The target is an ANTAR domain-containing protein from Thermocrispum: MPRSREAELLKTVQHYKTLSEQLQHALESRIAIEQAKGILSERYRITVDEAFQLLRSYCRAHNLKIADAARALTVRPEKPTAPTGHAVA

Our starting design is a 94-residue minibinder: SSFKSIRNLLIKMLLKKAIEAFTEIMVKGAAKILESGEDSEKELRAFIEAFKGFLEFLVKIMRLLDDDDDDDEEDEEEERVARRLRRLRRRRRR

Predicted starting complex, target first:
Amino acid sequence: MPRSREAELLKTVQHYKTLSEQLQHALESRIAIEQAKGILSERYRITVDEAFQLLRSYCRAHNLKIADAARALTVRPEKPTAPTGHAVA
Amino acid sequence: SSFKSIRNLLIKMLLKKAIEAFTEIMVKGAAKILESGEDSEKELRAFIEAFKGFLEFLVKIMRLLDDDDDDDEEDEEEERVARRLRRLRRRRRR
């Protein structure tokens, strides 16, 4: 097989790999949002639908993407305790 | 409902694993075909067609799983992929 044809076919494989990665990212975002809804629902004793509205409202107020906020909930602690000792005000 | 939500979550997690596994197989398979040094064009085209067909099938499944919330900007990415797959497969067959 000529090198030019090989390069063209590899480029096509890379194109579909990129599309696959975009689909994976879309699924990851959806999974993270569903998990975050579950975490908020359990933590605050609210429904999954109420948890979604809480998450959406928070994101709108802070100009965040819902998927990014959801990932933060599923990977990191809800809130770090700030150890700053500068309350000397 | 929470039952429908849980079912759809599990199916999405399965689809994610399936996409990851199939993509790895296709990329590694393409590399292996090229490394063989045989007349690999026919086999590589077959891999590309399988890859395209699988992605088209997955997009159809993901659409069936949507729970019709109108706020899903995340769905835009999957819709863009669906459009691009249709263009590549049927747009200019020539």

The site is almost entirely helical, mixing hydrophobic target residues such as Leu9, Val13, Tyr16, Leu23, Leu27 and Ile31 with charged ones such as Arg5, Glu28, Arg30 and Glu34. The binder covers it with three helices.

Every structure and outcome here is a computer prediction, not a laboratory measurement. Each variant mutates the working design, our best binder so far, and its mutations are dropped unless I say we keep them.

## Variant 1

When V27L and V59I are modeled, the complex is destabilized. Originally, binder Val27 in helix 1 meets the target's Lys17, and Val59 in helix 2 meets its Leu23. Both changes are conservative, yet the variant cannot be placed reliably, so contacts offer no explanation.

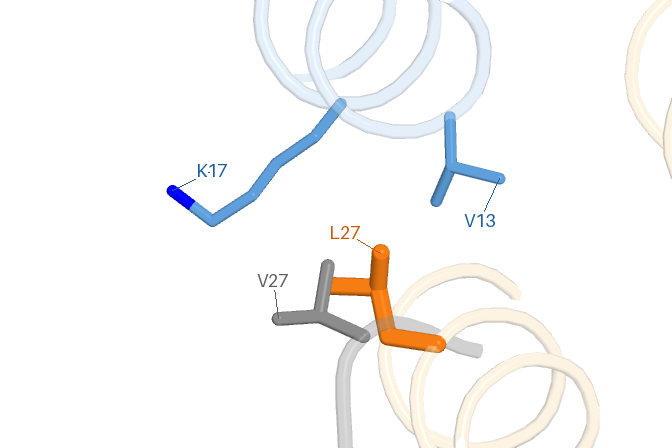
V27L near the target's Val13 and Lys17, with the old side chain gray, the new one orange and target residues blue. Only one of the repeated predictions is pictured each time, with dashes for its possible hydrogen bonds; the text counts only contacts that most of the models share.

## Variant 2

The binder bearing L55D and E77L is predicted to stick far worse than the working design. Binder Leu55 lay against the target's Tyr16, Ser20 and Leu23, while Glu77 hydrogen-bonded to its His25. No dependable pose emerges, but burying a charge and removing a hydrogen bond could both be costly.

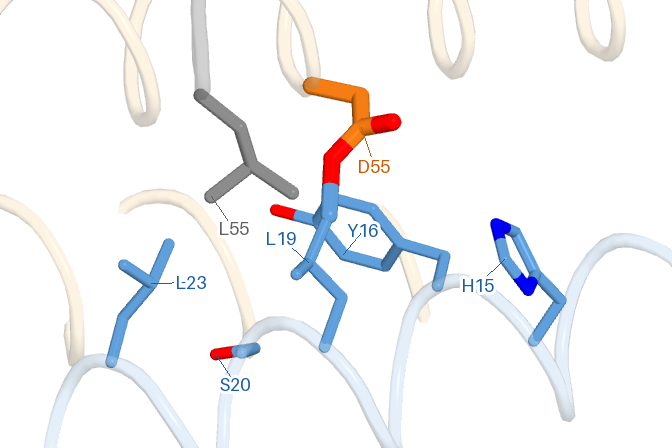
L55D with the target's Tyr16, Ser20 and Leu23.

## Variant 3

If I had to sum up the prediction for E41D and L88F in a word, it'd be worse. The shorter binder Asp41 loses glutamate's salt bridge to the target's Arg5, suggesting that reach matters. In helix 3, Phe88 gives up leucine's contacts with the target's His15 and Tyr16.

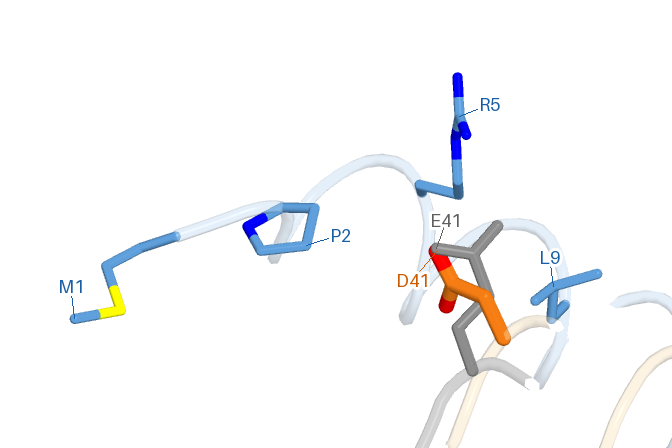
E41D with the target's Met1, Arg5 and Leu9.

## Variant 4

The binder bearing V59Y and E78I performs much like the working design in the prediction. Binder Tyr59 loses valine's contact with the target's Leu23, so that contact seems dispensable. Position 78 makes no lasting contact before or after.

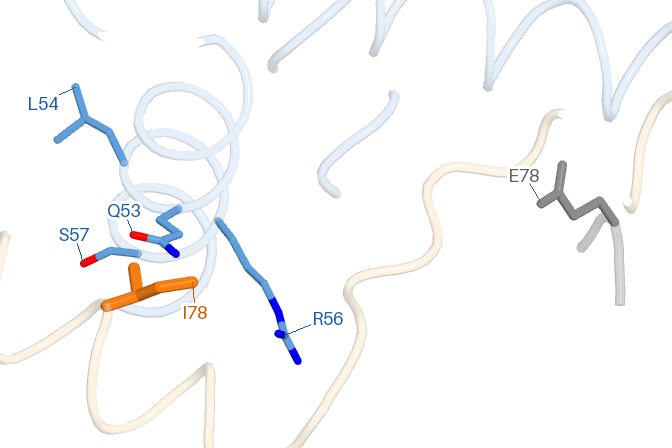
E78I near the target's Gln53, Arg56 and Ser57, with the old binder laid onto the new pose.

## Variant 5

The predicted effect of L15F and I48Y on binding is strongly detrimental. Binder Leu15 only grazed the target's Leu27, but Ile48 nestled among its Leu9, Thr12, Val13 and Tyr16. Tyrosine may be too bulky there, though the variant's placement is too uncertain to tell.

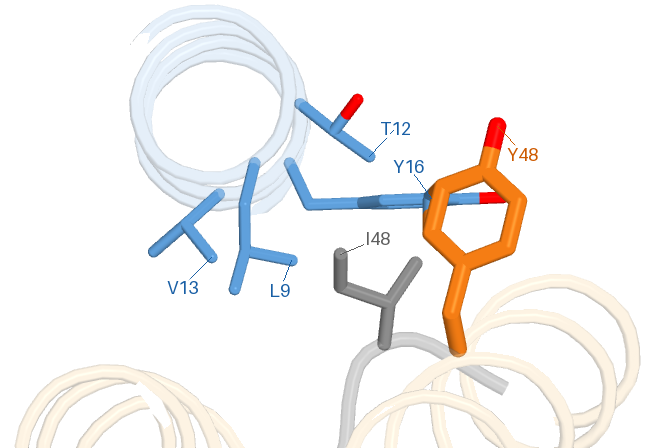
I48Y with the target's Leu9, Thr12, Val13 and Tyr16.

## Variant 6

After V27M and L58R, the binder is expected to bind much more tightly. Binder Met27 retains valine's contact with the target's Lys17 and adds Val13, perhaps because methionine is long and unbranched. Leu58 had no lasting partner, whereas Arg58 lies along the target's Leu23 and Leu27 and hydrogen-bonds to the Leu23 backbone. Binder Met26 also gains the target's Val13 and Tyr16. We cannot divide the credit, and we keep both mutations.

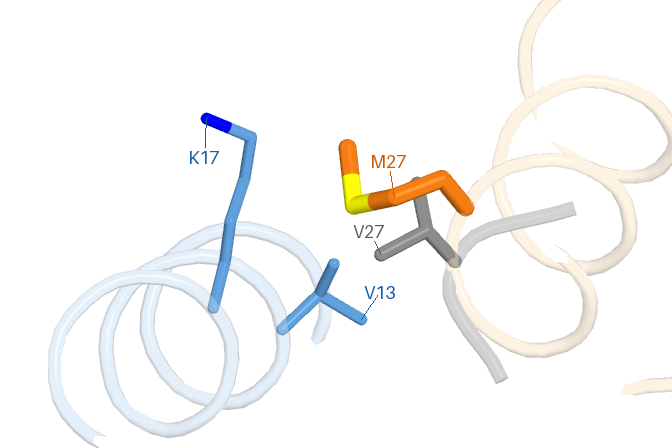
V27M with the target's Val13 and Lys17.

## Variant 7

Modeling L15A and E78R greatly destabilizes the complex. In the updated working design, binder Glu78 forms a salt bridge with the target's Arg30. Arg78 puts a like charge there instead, plausibly explaining why the pose shifts. Binder Ala15, like leucine, only brushes the target's Leu27.

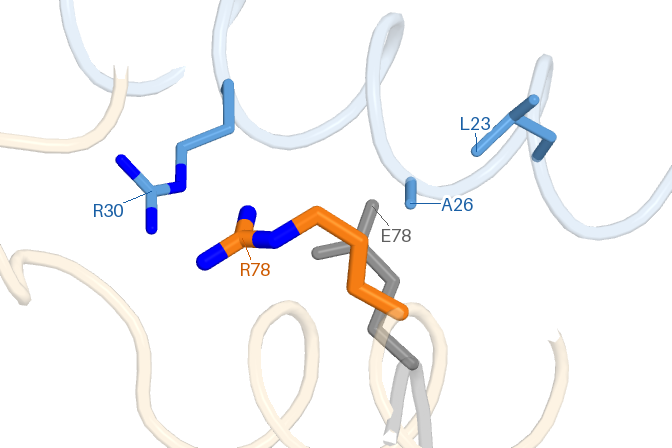
E78R with the target's Leu23, Ala26 and Arg30.

## Variant 8

With K52S and D71E, the binder is expected to stick about as well as the working design. Binder Ser52 still touches the target's Tyr16, as lysine did, and adds a hydrogen bond without evident gain. Loop position 71 stays unengaged with either acid.

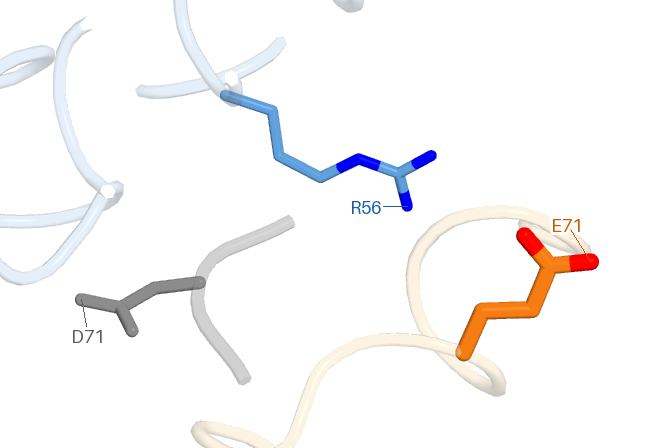
D71E near the target's Arg56, with the old binder laid onto the new pose.

## Variant 9

In short, I33M and R45D are predicted to be far worse. Binder Ile33 touched the target's Met1 and Leu9, while Arg45 touched Leu9 and paired with Glu8. No reliable arrangement results, but aspartate might well repel that glutamate.

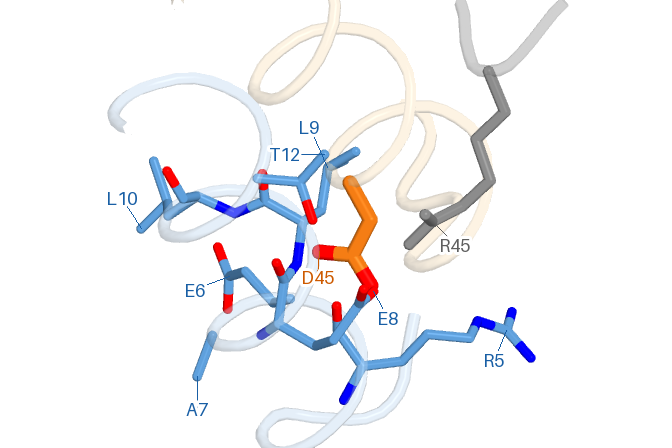
R45D near the target's Arg5, Glu8 and Leu9, with the variant laid onto the earlier pose.

## Variant 10

The binder bearing M62F and D67V badly underperforms the working design in the prediction. Binder Met62 touched the target's Leu27; Phe62 also reaches Leu23, Ala26 and Arg30. Position 67 remains unengaged. However, the pose shifts and binder Met26 loses the target's Val13 and Tyr16, so the ring's local gains may come at a price elsewhere.

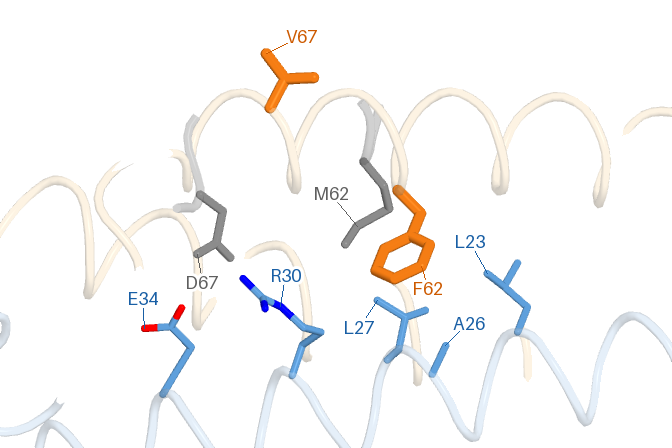
M62F and D67V with the target's Leu23, Ala26, Leu27 and Arg30.

## Variant 11

The computed effect of K16R and M26Q on binding is very unfavorable. Binder Lys16 met the target's Gln24, Glu28 and Ile31, and Met26 covered its Val13, Tyr16 and Lys17. The new pose is unresolved, though polar glutamine may suit that largely hydrophobic patch poorly.

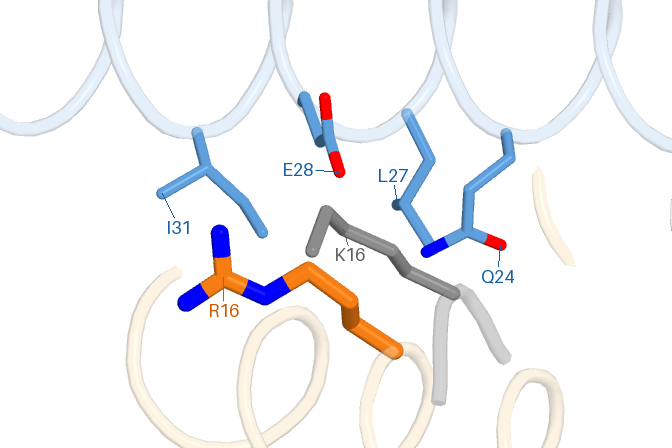
K16R with the target's Gln24, Leu27, Glu28 and Ile31.

## Variant 12

After F51L and L88F, the binder is predicted to bind more loosely. Binder position 51 trades the target's Ser20 for Tyr16. Leu88 only skimmed the target's Leu19, and this time Phe88 reaches His15 and Tyr16. Binder Met26 loses the target's Val13 and Tyr16, which may outweigh that gain.

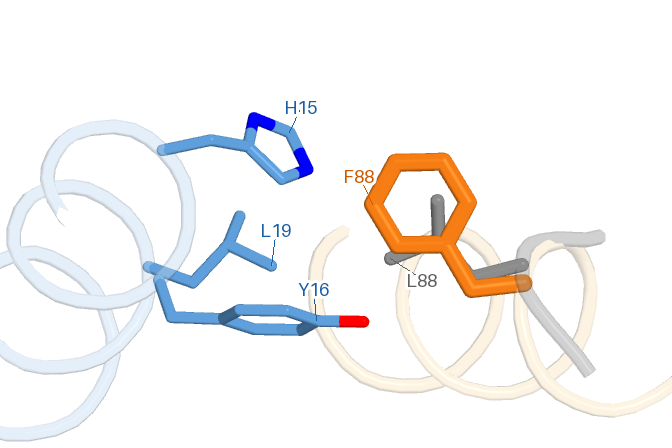
L88F with the target's His15, Tyr16 and Leu19.

## Variant 13

When S5H and K12F are modeled, the complex is stabilized. Binder Ser5 hardly reached the target's Glu34 and Val48; His5 rests against both and hydrogen-bonds to Glu34's side chain and backbone. Phe12 gives up lysine's salt bridge to that glutamate but covers the target's Leu27, Arg30, Ile31 and Glu34. Binder Lys16 gains a salt bridge to the target's Glu28. Plausibly, the ring suits the nonpolar surface while histidine satisfies Glu34. We keep both.

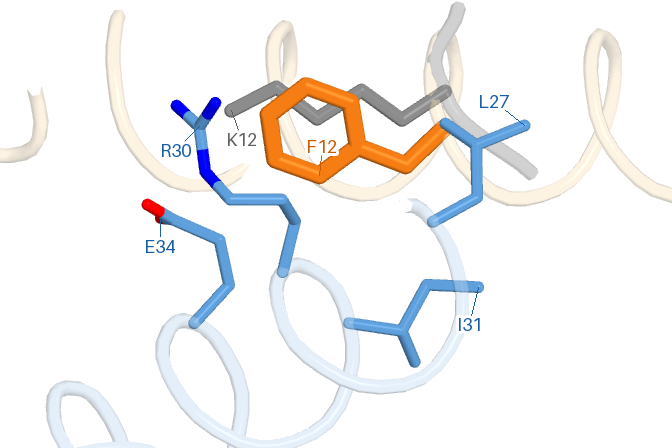
K12F with the target's Leu27, Arg30, Ile31 and Glu34.

## Variant 14

The binder bearing E20K and I61V is predicted to stick less well than the working design. Binder Lys20 touches the target's Gln24 just as glutamate did, and position 61 stays unengaged. These local contacts explain little, but binder Met26 loses the target's Val13, Tyr16 and Lys17.

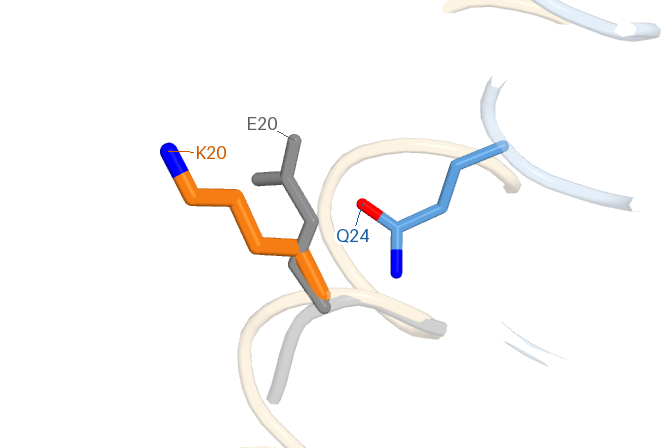
E20K with the target's Gln24.

## Variant 15

My summary of the prediction for L9G and L15H is much worse. Binder Leu9 sat against the target's Ile31, Glu34 and Gln35; glycine scarcely reaches them and may also weaken the helix. Binder His15 retains leucine's contact with the target's Leu27, but the pose shifts and His5 loses a hydrogen bond to the target's Glu34.

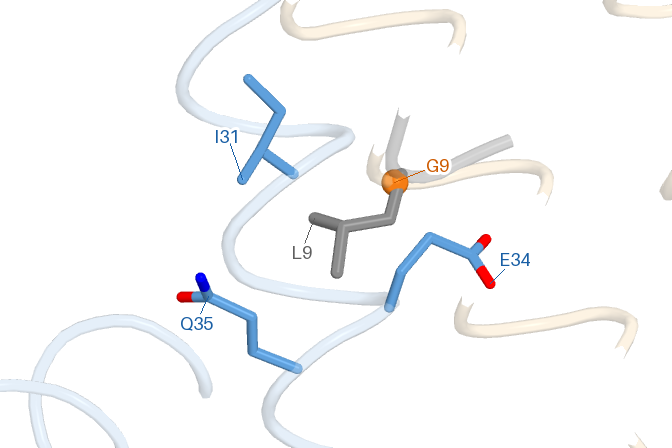
L9G with the target's Ile31, Glu34 and Gln35.

## Variant 16

With S40V and I61V, the modeled binder falls short of the working design. In a loop, binder Val40 gains a contact with the target's Met1 that serine lacked, and position 61 remains unengaged. Binder Met26 again loses its partners. Both variants with I61V share this loss, hinting at an indirect effect, though neither isolates it.

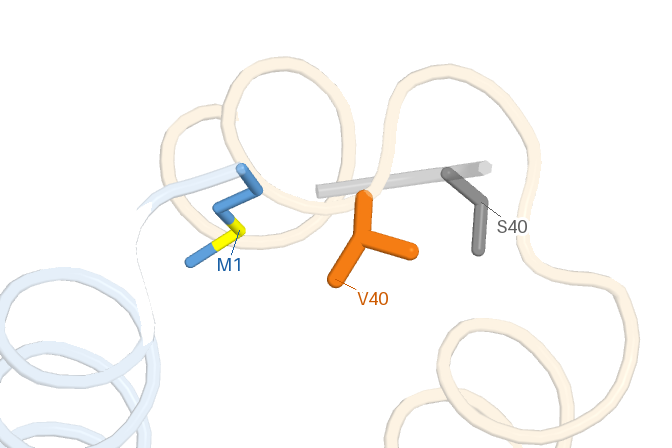
S40V near the target's Met1, with the old binder laid onto the new pose.

## Variant 17

The expected effect of K16Q and R45E on binding is severely detrimental. Binder Gln16 touches the target's Ile31 but forfeits lysine's salt bridge to Glu28. Glu45 loses arginine's salt bridge to the target's Glu8 and its contact with Leu9. Losing these charge pairs probably explains the decline.

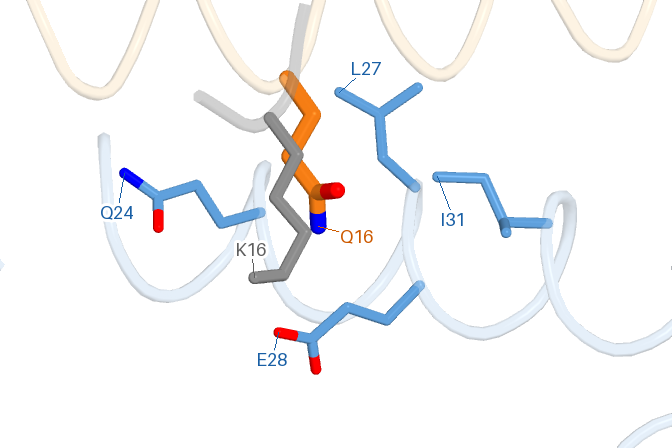
K16Q with the target's Gln24, Leu27, Glu28 and Ile31.

## What this target wants

The best design overall is variant 13, which carries S5H, K12F, V27M and L58R and is predicted to bind far better than the start: SSFKHIRNLLIFMLLKKAIEAFTEIMMKGAAKILESGEDSEKELRAFIEAFKGFLEFRVKIMRLLDDDDDDDEEDEEEERVARRLRRLRRRRRR

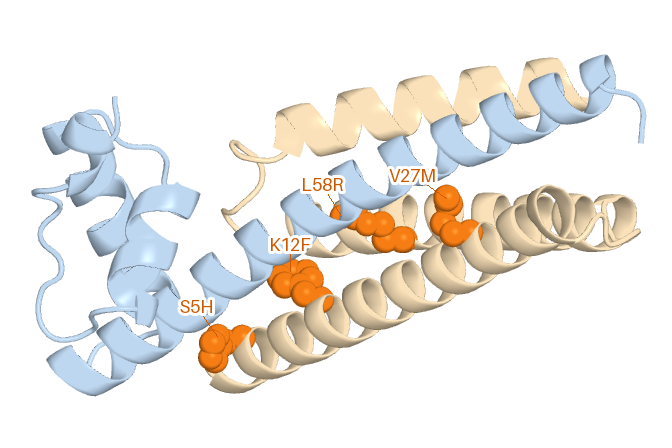
The final complex, with the target pale blue, the binder pale orange and side chains that differ from the start as orange spheres.

Mutations always came in pairs, so individual preferences are inferences. The predictions favor hydrophobic coverage along the target's helices: binder Leu9 and Phe12 around the target's Ile31, Met26 and Met27 over its Val13 and Lys17, Ile48 against its Tyr16, and Leu55 against its Leu23.

They also favor well-matched polar partners. Binder His5 hydrogen-bonds to the target's Glu34, and Arg58 to its Leu23 backbone. Binder Lys16 and Arg45 answer the target's Glu28 and Glu8, while Glu41 reaches its Arg5 and acidic residues such as Asp66 and Asp75 face its Arg30.

The predictions argue against acids at binder positions 45 and 55, positive charge at 78, glycine at 9, and aromatic rings at 48, 62 and 88. Every variant replacing binder Leu15 or Lys16 also fares far worse in the model. Finally, they discourage gaining a local contact at the expense of binder Met26's hold on the target.